Client: An arginine on a target helix sits amid acidic and aromatic side chains from my antibody Fv. The target is an N-acetyltransferase from Kineococcus.

Target sequence: MSTADDLVVTHDEQAHRWEGRLDGEVVALADYVPRGSSIAMVHTEVDPRHENQGLATKVVDAALADVRARGLKVVPACSFVRLHVRRHAEEYADIL

Starting design: VH: QVQLVQSGAEVKKPGASVKVSCKASGYTLTDLDINWVRQAPGQGLEWMGWIWPERGFTDYAQKVQGRVTMTADTSTSTAYMDLRSLRSDDTAVYYCAREGDEGDSTMMDVWGQGTTVTVSS VL: DIVMTQTPLSLSVTPGQPASISCKSSQSLYIFDNRYSLYWYLQKPGQPPQLLIYEASNRFSGVPDRFSGSGSGTDFTLKISRVEAEDVGIYYCMQNGYSKYTFGQGTKVEIK

Consultant: That is Arg82, salt-bridged to heavy Asp33 and heavy Glu99. Nearby Arg86 and Arg87 also meet heavy-chain acids, while the light chain covers the strand from Val42 to Val46. Numbering is sequential along each chain; binder residues are marked heavy or light, and the rest are the target's. All structures and outcomes here are model predictions, untested by experiment.

Client: What happens to binding with leucine in place of light Ile31?

Consultant: It likely goes up, and this mutant becomes the template. Either residue forms a backbone hydrogen bond with Val46. Elsewhere, heavy Trp52 gains contact with Arg82, but nothing local explains the improvement.

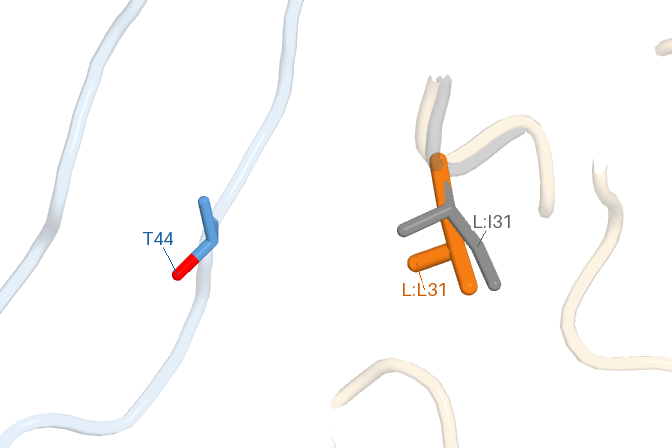
Leucine in place of light Ile31 near Thr44, with the old side chain gray, the new one orange and the target blue. Here and below, any dashes link polar atoms that lie close in one sampled model; only those that persist from model to model count as bonds in the text.

Client: Does leucine in place of light Phe32 enhance binding?

Consultant: No, it reduces predicted binding, so phenylalanine stays. The ring lies against Val46, Ala56 and Phe80, whereas leucine reaches only Phe80. It is probably too small to span this hydrophobic patch.

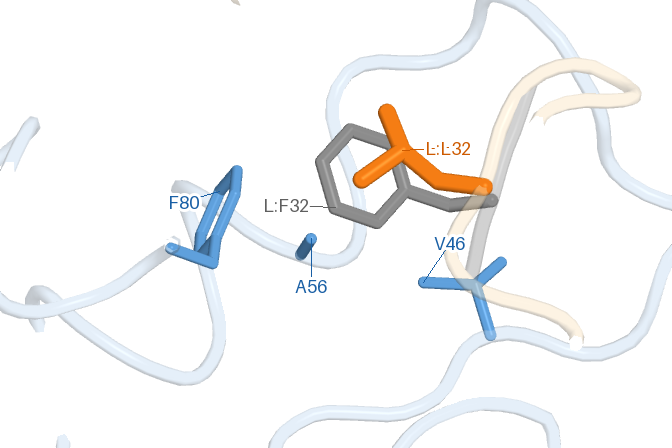
Leucine in place of light Phe32, with Val46, Ala56 and Phe80.

Client: By your best estimate, does aspartate in place of light Asn96 strengthen, weaken or preserve binding?

Consultant: Preserves it, by this estimate, and the template stands. A hydrogen bond to Ser79 involving backbone gives way to another with the same serine, apparently an even trade.

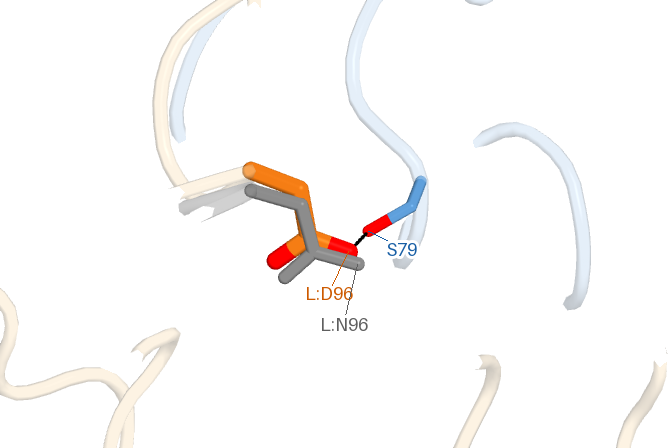
Aspartate in place of light Asn96, beside Ser79.

Client: In which direction does isoleucine in place of heavy Phe57 push binding?

Consultant: Upward, in the prediction, and the change joins the template. Phenylalanine touches Val75, Pro76 and Leu96; isoleucine keeps only Leu96. However, heavy Trp50 trades Ala77 for Pro76, and heavy Trp52 trades Arg82 for Ala89 and Leu96. The smaller residue may let these tryptophans settle onto nonpolar surface.

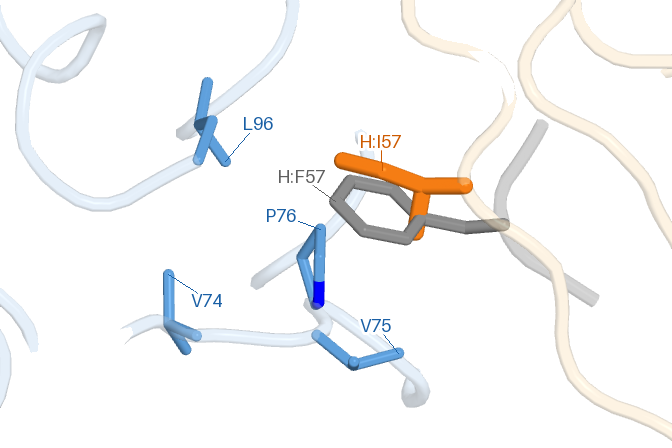
Isoleucine in place of heavy Phe57, with Val74, Val75, Pro76 and Leu96.

Client: Is binding lower or higher with arginine in place of light Phe32 and lysine in place of light Arg35?

Consultant: Neither; it is predicted to be essentially the same, so the template stays. Arginine loses Ala56 but retains Val46 and Phe80, its long side chain perhaps standing in for the ring. Light position 35 has no lasting target contact either way.

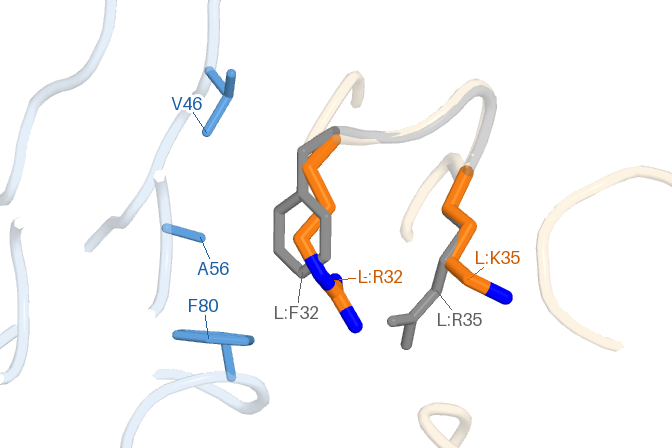
Arginine in place of light Phe32 and lysine in place of light Arg35, with Val46, Ala56 and Phe80.

Client: What happens with glycine in place of heavy Ser105?

Consultant: Binding likely drops sharply, so serine stays. It only grazes Leu83, yet with glycine that contact goes, heavy Asp101 loses Leu83 and its salt bridge to Arg87, and heavy Trp52 leaves Ala89. Heavy Glu99 does gain a bridge to Arg86. Glycine's flexibility may unsettle heavy CDR3.

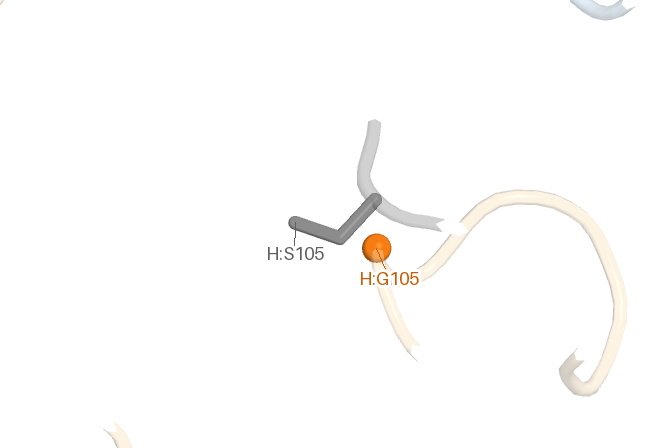
Glycine in place of heavy Ser105, with no target residue close enough to draw.

Client: Does tyrosine in place of light Phe32 enhance binding?

Consultant: No, modelled binding is unaltered, as is the template. Both rings cover Val46, Ala56 and Phe80, and the hydroxyl seems to add nothing.

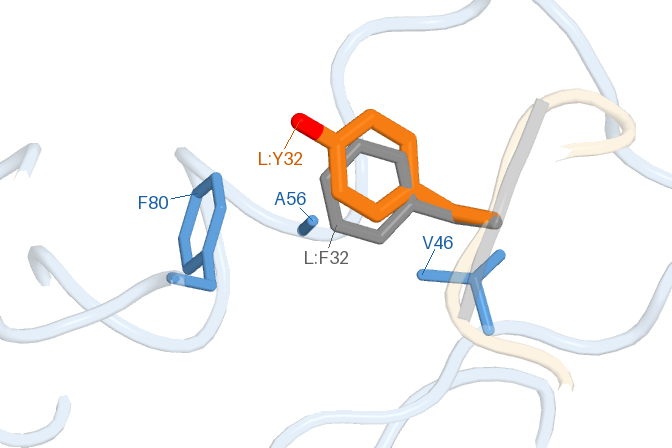
Tyrosine in place of light Phe32, with Val46, Ala56 and Phe80.

Client: What is your estimate for leucine in place of heavy Arg55 plus arginine in place of heavy Glu102?

Consultant: Binding is preserved, by this estimate, and neither change is kept. Heavy position 55 exchanges a salt bridge with Glu90 for hydrophobic contact with Leu96, while heavy position 102 stays unengaged. Heavy Trp50 gains Ala77, but heavy Trp52 loses Ala89 and heavy Asp33 its packing against Arg82. These shifts may cancel.

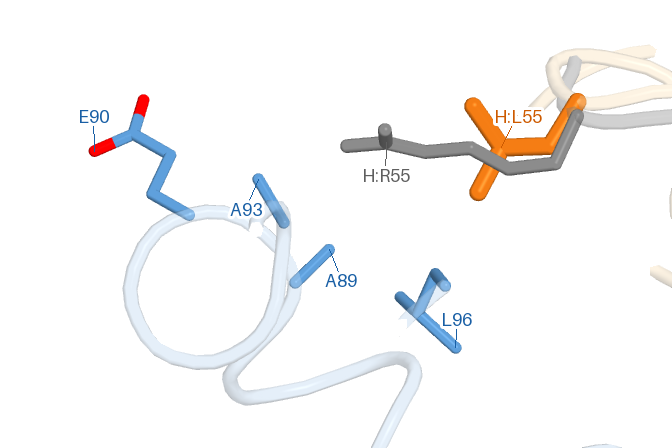
Leucine in place of heavy Arg55, with Ala89, Glu90, Ala93 and Leu96.

Client: Which way does aspartate in place of heavy Trp50 push binding?

Consultant: Downward, as computed, so tryptophan stays. Its ring rests against Pro76 and Arg82; aspartate offers a salt bridge to Arg82 instead. Heavy Asp33 loses its Arg82 packing and Arg86 bridge, and heavy Asp101 leaves Leu83, although new hydrogen bonds link heavy Glu99 to Arg86 and light Tyr30 to Glu51. With acids already around it, Arg82 probably benefits more from a broad ring.

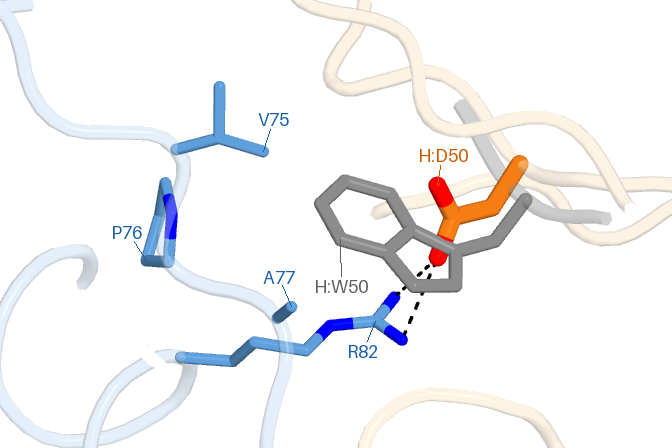
Aspartate in place of heavy Trp50, with Val75, Pro76, Ala77 and Arg82.

Client: Is binding lower or higher with isoleucine in place of light Leu31 and proline in place of light Lys100?

Consultant: Neither, by prediction, and the template holds. The backbone bond to Val46 persists, and proline removes a positive charge near the target's Arg35. Heavy Asp59 gains Val75 and light Asn96 a hydrogen bond to Ser79, while heavy Asp33 loses packing against Arg82. Reduced repulsion might offset the return to isoleucine, but proline's own effect is not isolated.

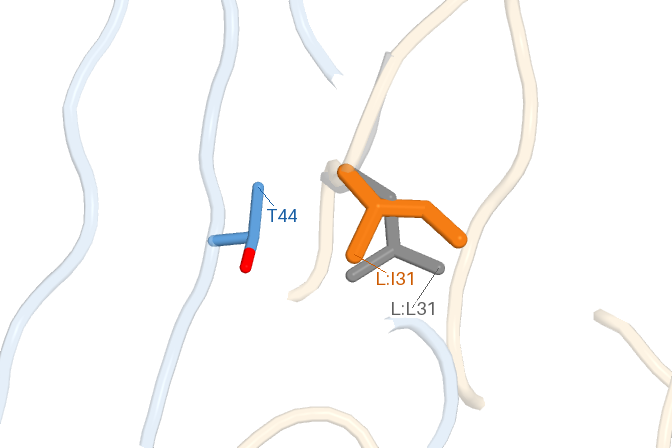
Isoleucine in place of light Leu31, near Thr44.

Client: What happens with proline in place of light Leu31?

Consultant: Binding likely stays put, and leucine remains. Proline keeps the backbone bond to Val46, presumably through its carbonyl, since it has no amide hydrogen. Light Tyr30 gains a hydrogen bond to Glu51, while heavy Asp101 loses its bridge to Arg87.

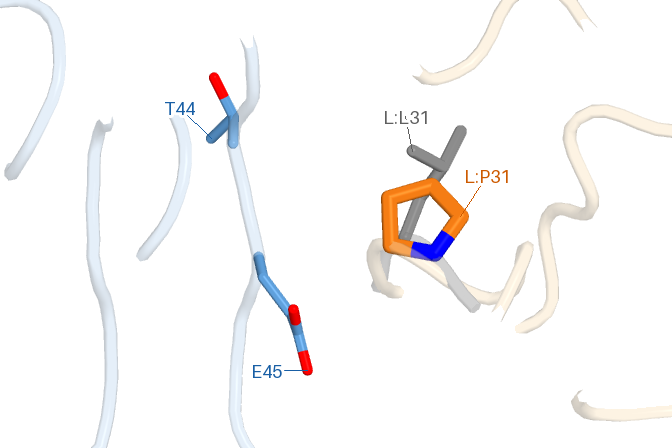
Proline in place of light Leu31, with Thr44 and Glu45.

Client: Does phenylalanine in place of light Ser99 enhance binding?

Consultant: No, expected binding is unaltered, and serine is retained. Both touch Val42 and Ala77 and pair with Val42 backbone to backbone, which may make the side chain secondary. Light Lys100 also ceases to sit near the target's Arg35, without evident benefit.

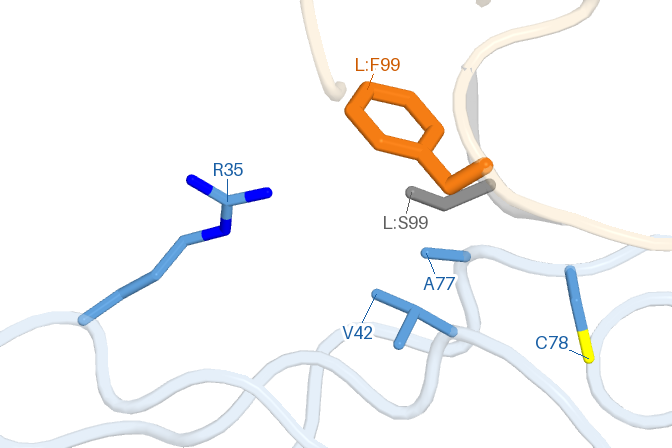
Phenylalanine in place of light Ser99, with the target's Arg35, Val42, Ala77 and Cys78.

Client: Would you estimate that aspartate in place of light Asn34 strengthens, weakens or preserves binding?

Consultant: Preserves it, by this estimate; the template is unchanged. Asparagine merely brushes Glu51, and aspartate puts a like charge beside it. Water may screen the repulsion.

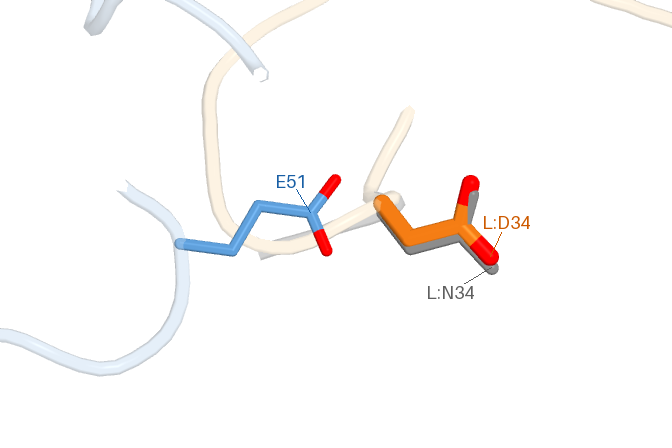
Aspartate in place of light Asn34, beside Glu51.

Client: In which direction do tryptophan in place of heavy Asp101 and tyrosine in place of heavy Asp104 push binding?

Consultant: Downward, in the model, so both aspartates stay. Each forms a salt bridge with Arg87, and heavy Asp101 also touches Leu83. Both rings contact Leu83, and tyrosine lies against Arg87, but the bridges vanish. Packing seems a poor substitute for charge pairing here, though neither change can be blamed alone.

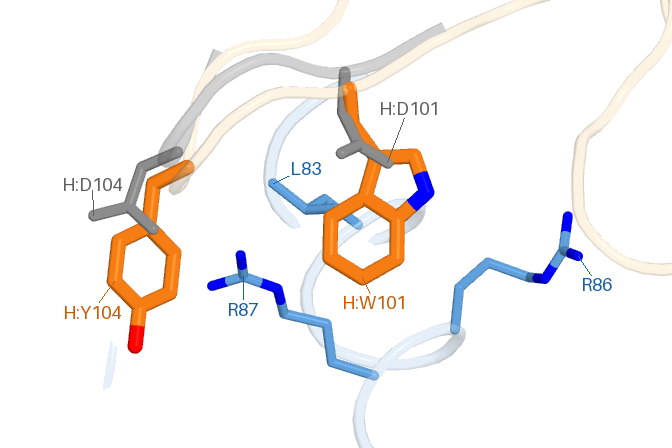
Tryptophan in place of heavy Asp101 and tyrosine in place of heavy Asp104, with Leu83, Arg86 and Arg87.

Client: Is binding lower or higher with phenylalanine in place of heavy Met108 and arginine in place of light Phe32?

Consultant: Higher, as predicted, and both enter the template. Arginine again keeps Val46 and Phe80 without Ala56, and neither residue at heavy position 108 steadily touches the target. Light Leu31 gains Thr44 and Phe80, and heavy Asp33 shifts its packing from Arg82 to Arg86. The new phenylalanine may act indirectly within the antibody, but no mutant isolates either change.

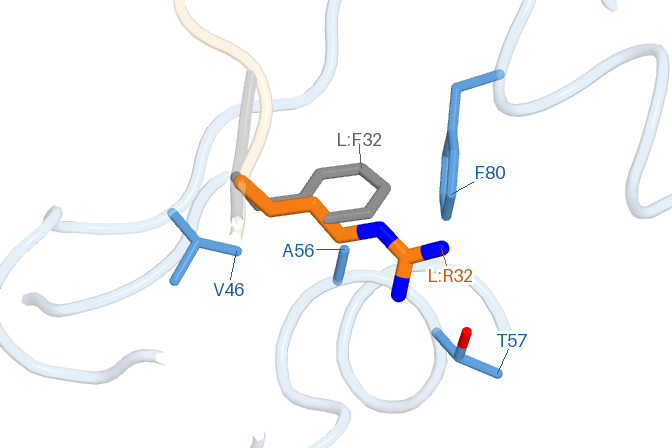
Arginine in place of light Phe32, with Val46, Ala56, Thr57 and Phe80.

Client: What happens on this template with glycine in place of heavy Ser105?

Consultant: Binding likely falls steeply, and serine stays. The faint Leu83 contact disappears, heavy Thr30 and heavy Asp31 lose backbone hydrogen bonds to Arg86, and heavy Asp33 loses its packing there. Heavy Glu99 gains a bridge to Arg86, heavy Glu102 reaches Leu83 and heavy Trp50 reaches Ala77, apparently without compensating. The losses differ between the glycine mutants, suggesting that serine supports the loop's overall shape.

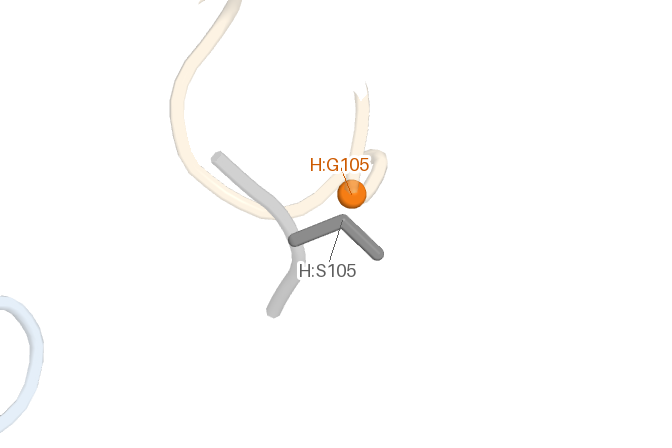
Glycine in place of heavy Ser105, with no target residue within drawing range.

Client: Which design is best overall?

Consultant: The current template, predicted to bind far better than the start. It carries light Leu31, light Arg32, heavy Ile57 and heavy Phe108.

Final design: VH: QVQLVQSGAEVKKPGASVKVSCKASGYTLTDLDINWVRQAPGQGLEWMGWIWPERGITDYAQKVQGRVTMTADTSTSTAYMDLRSLRSDDTAVYYCAREGDEGDSTMFDVWGQGTTVTVSS VL: DIVMTQTPLSLSVTPGQPASISCKSSQSLYLRDNRYSLYWYLQKPGQPPQLLIYEASNRFSGVPDRFSGSGSGTDFTLKISRVEAEDVGIYYCMQNGYSKYTFGQGTKVEIK

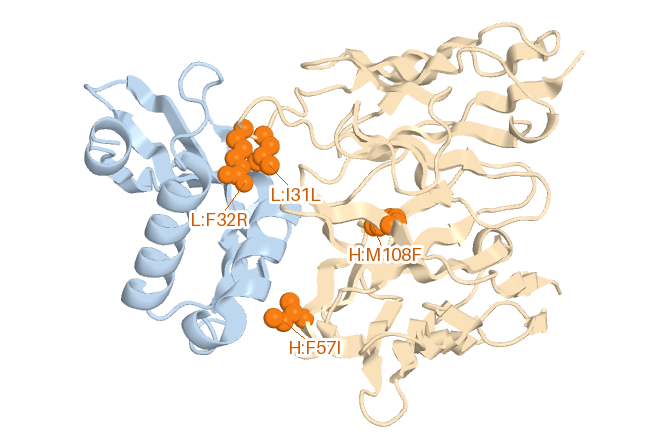
The whole final complex, with the target pale blue, the binder pale orange and side chains that differ from the start as orange spheres.

Client: What does this target want from a binder?

Consultant: The predictions favor acids facing its helical arginines: heavy Asp33 for Arg82 and Arg86, heavy Glu99 for Arg82, and heavy Asp101 and heavy Asp104 for Arg87. They favor broad rings at heavy Trp50 and heavy Trp52, covering Pro76 and the helix, with isoleucine preferred to phenylalanine at heavy position 57.

Along the strand, light positions 31 and 99 supply backbone hydrogen bonds and tolerate varied side chains, though leucine outdoes isoleucine at 31 in the direct comparison. Light position 32 appears to need enough reach for both Val46 and Phe80, from an aromatic ring or from arginine, which fares best paired with heavy Phe108.

The predictions argue against leucine at light position 32, aspartate at heavy position 50, replacing both acidic partners of Arg87 with rings and, most strongly, glycine in place of heavy Ser105, even though that serine scarcely meets the target.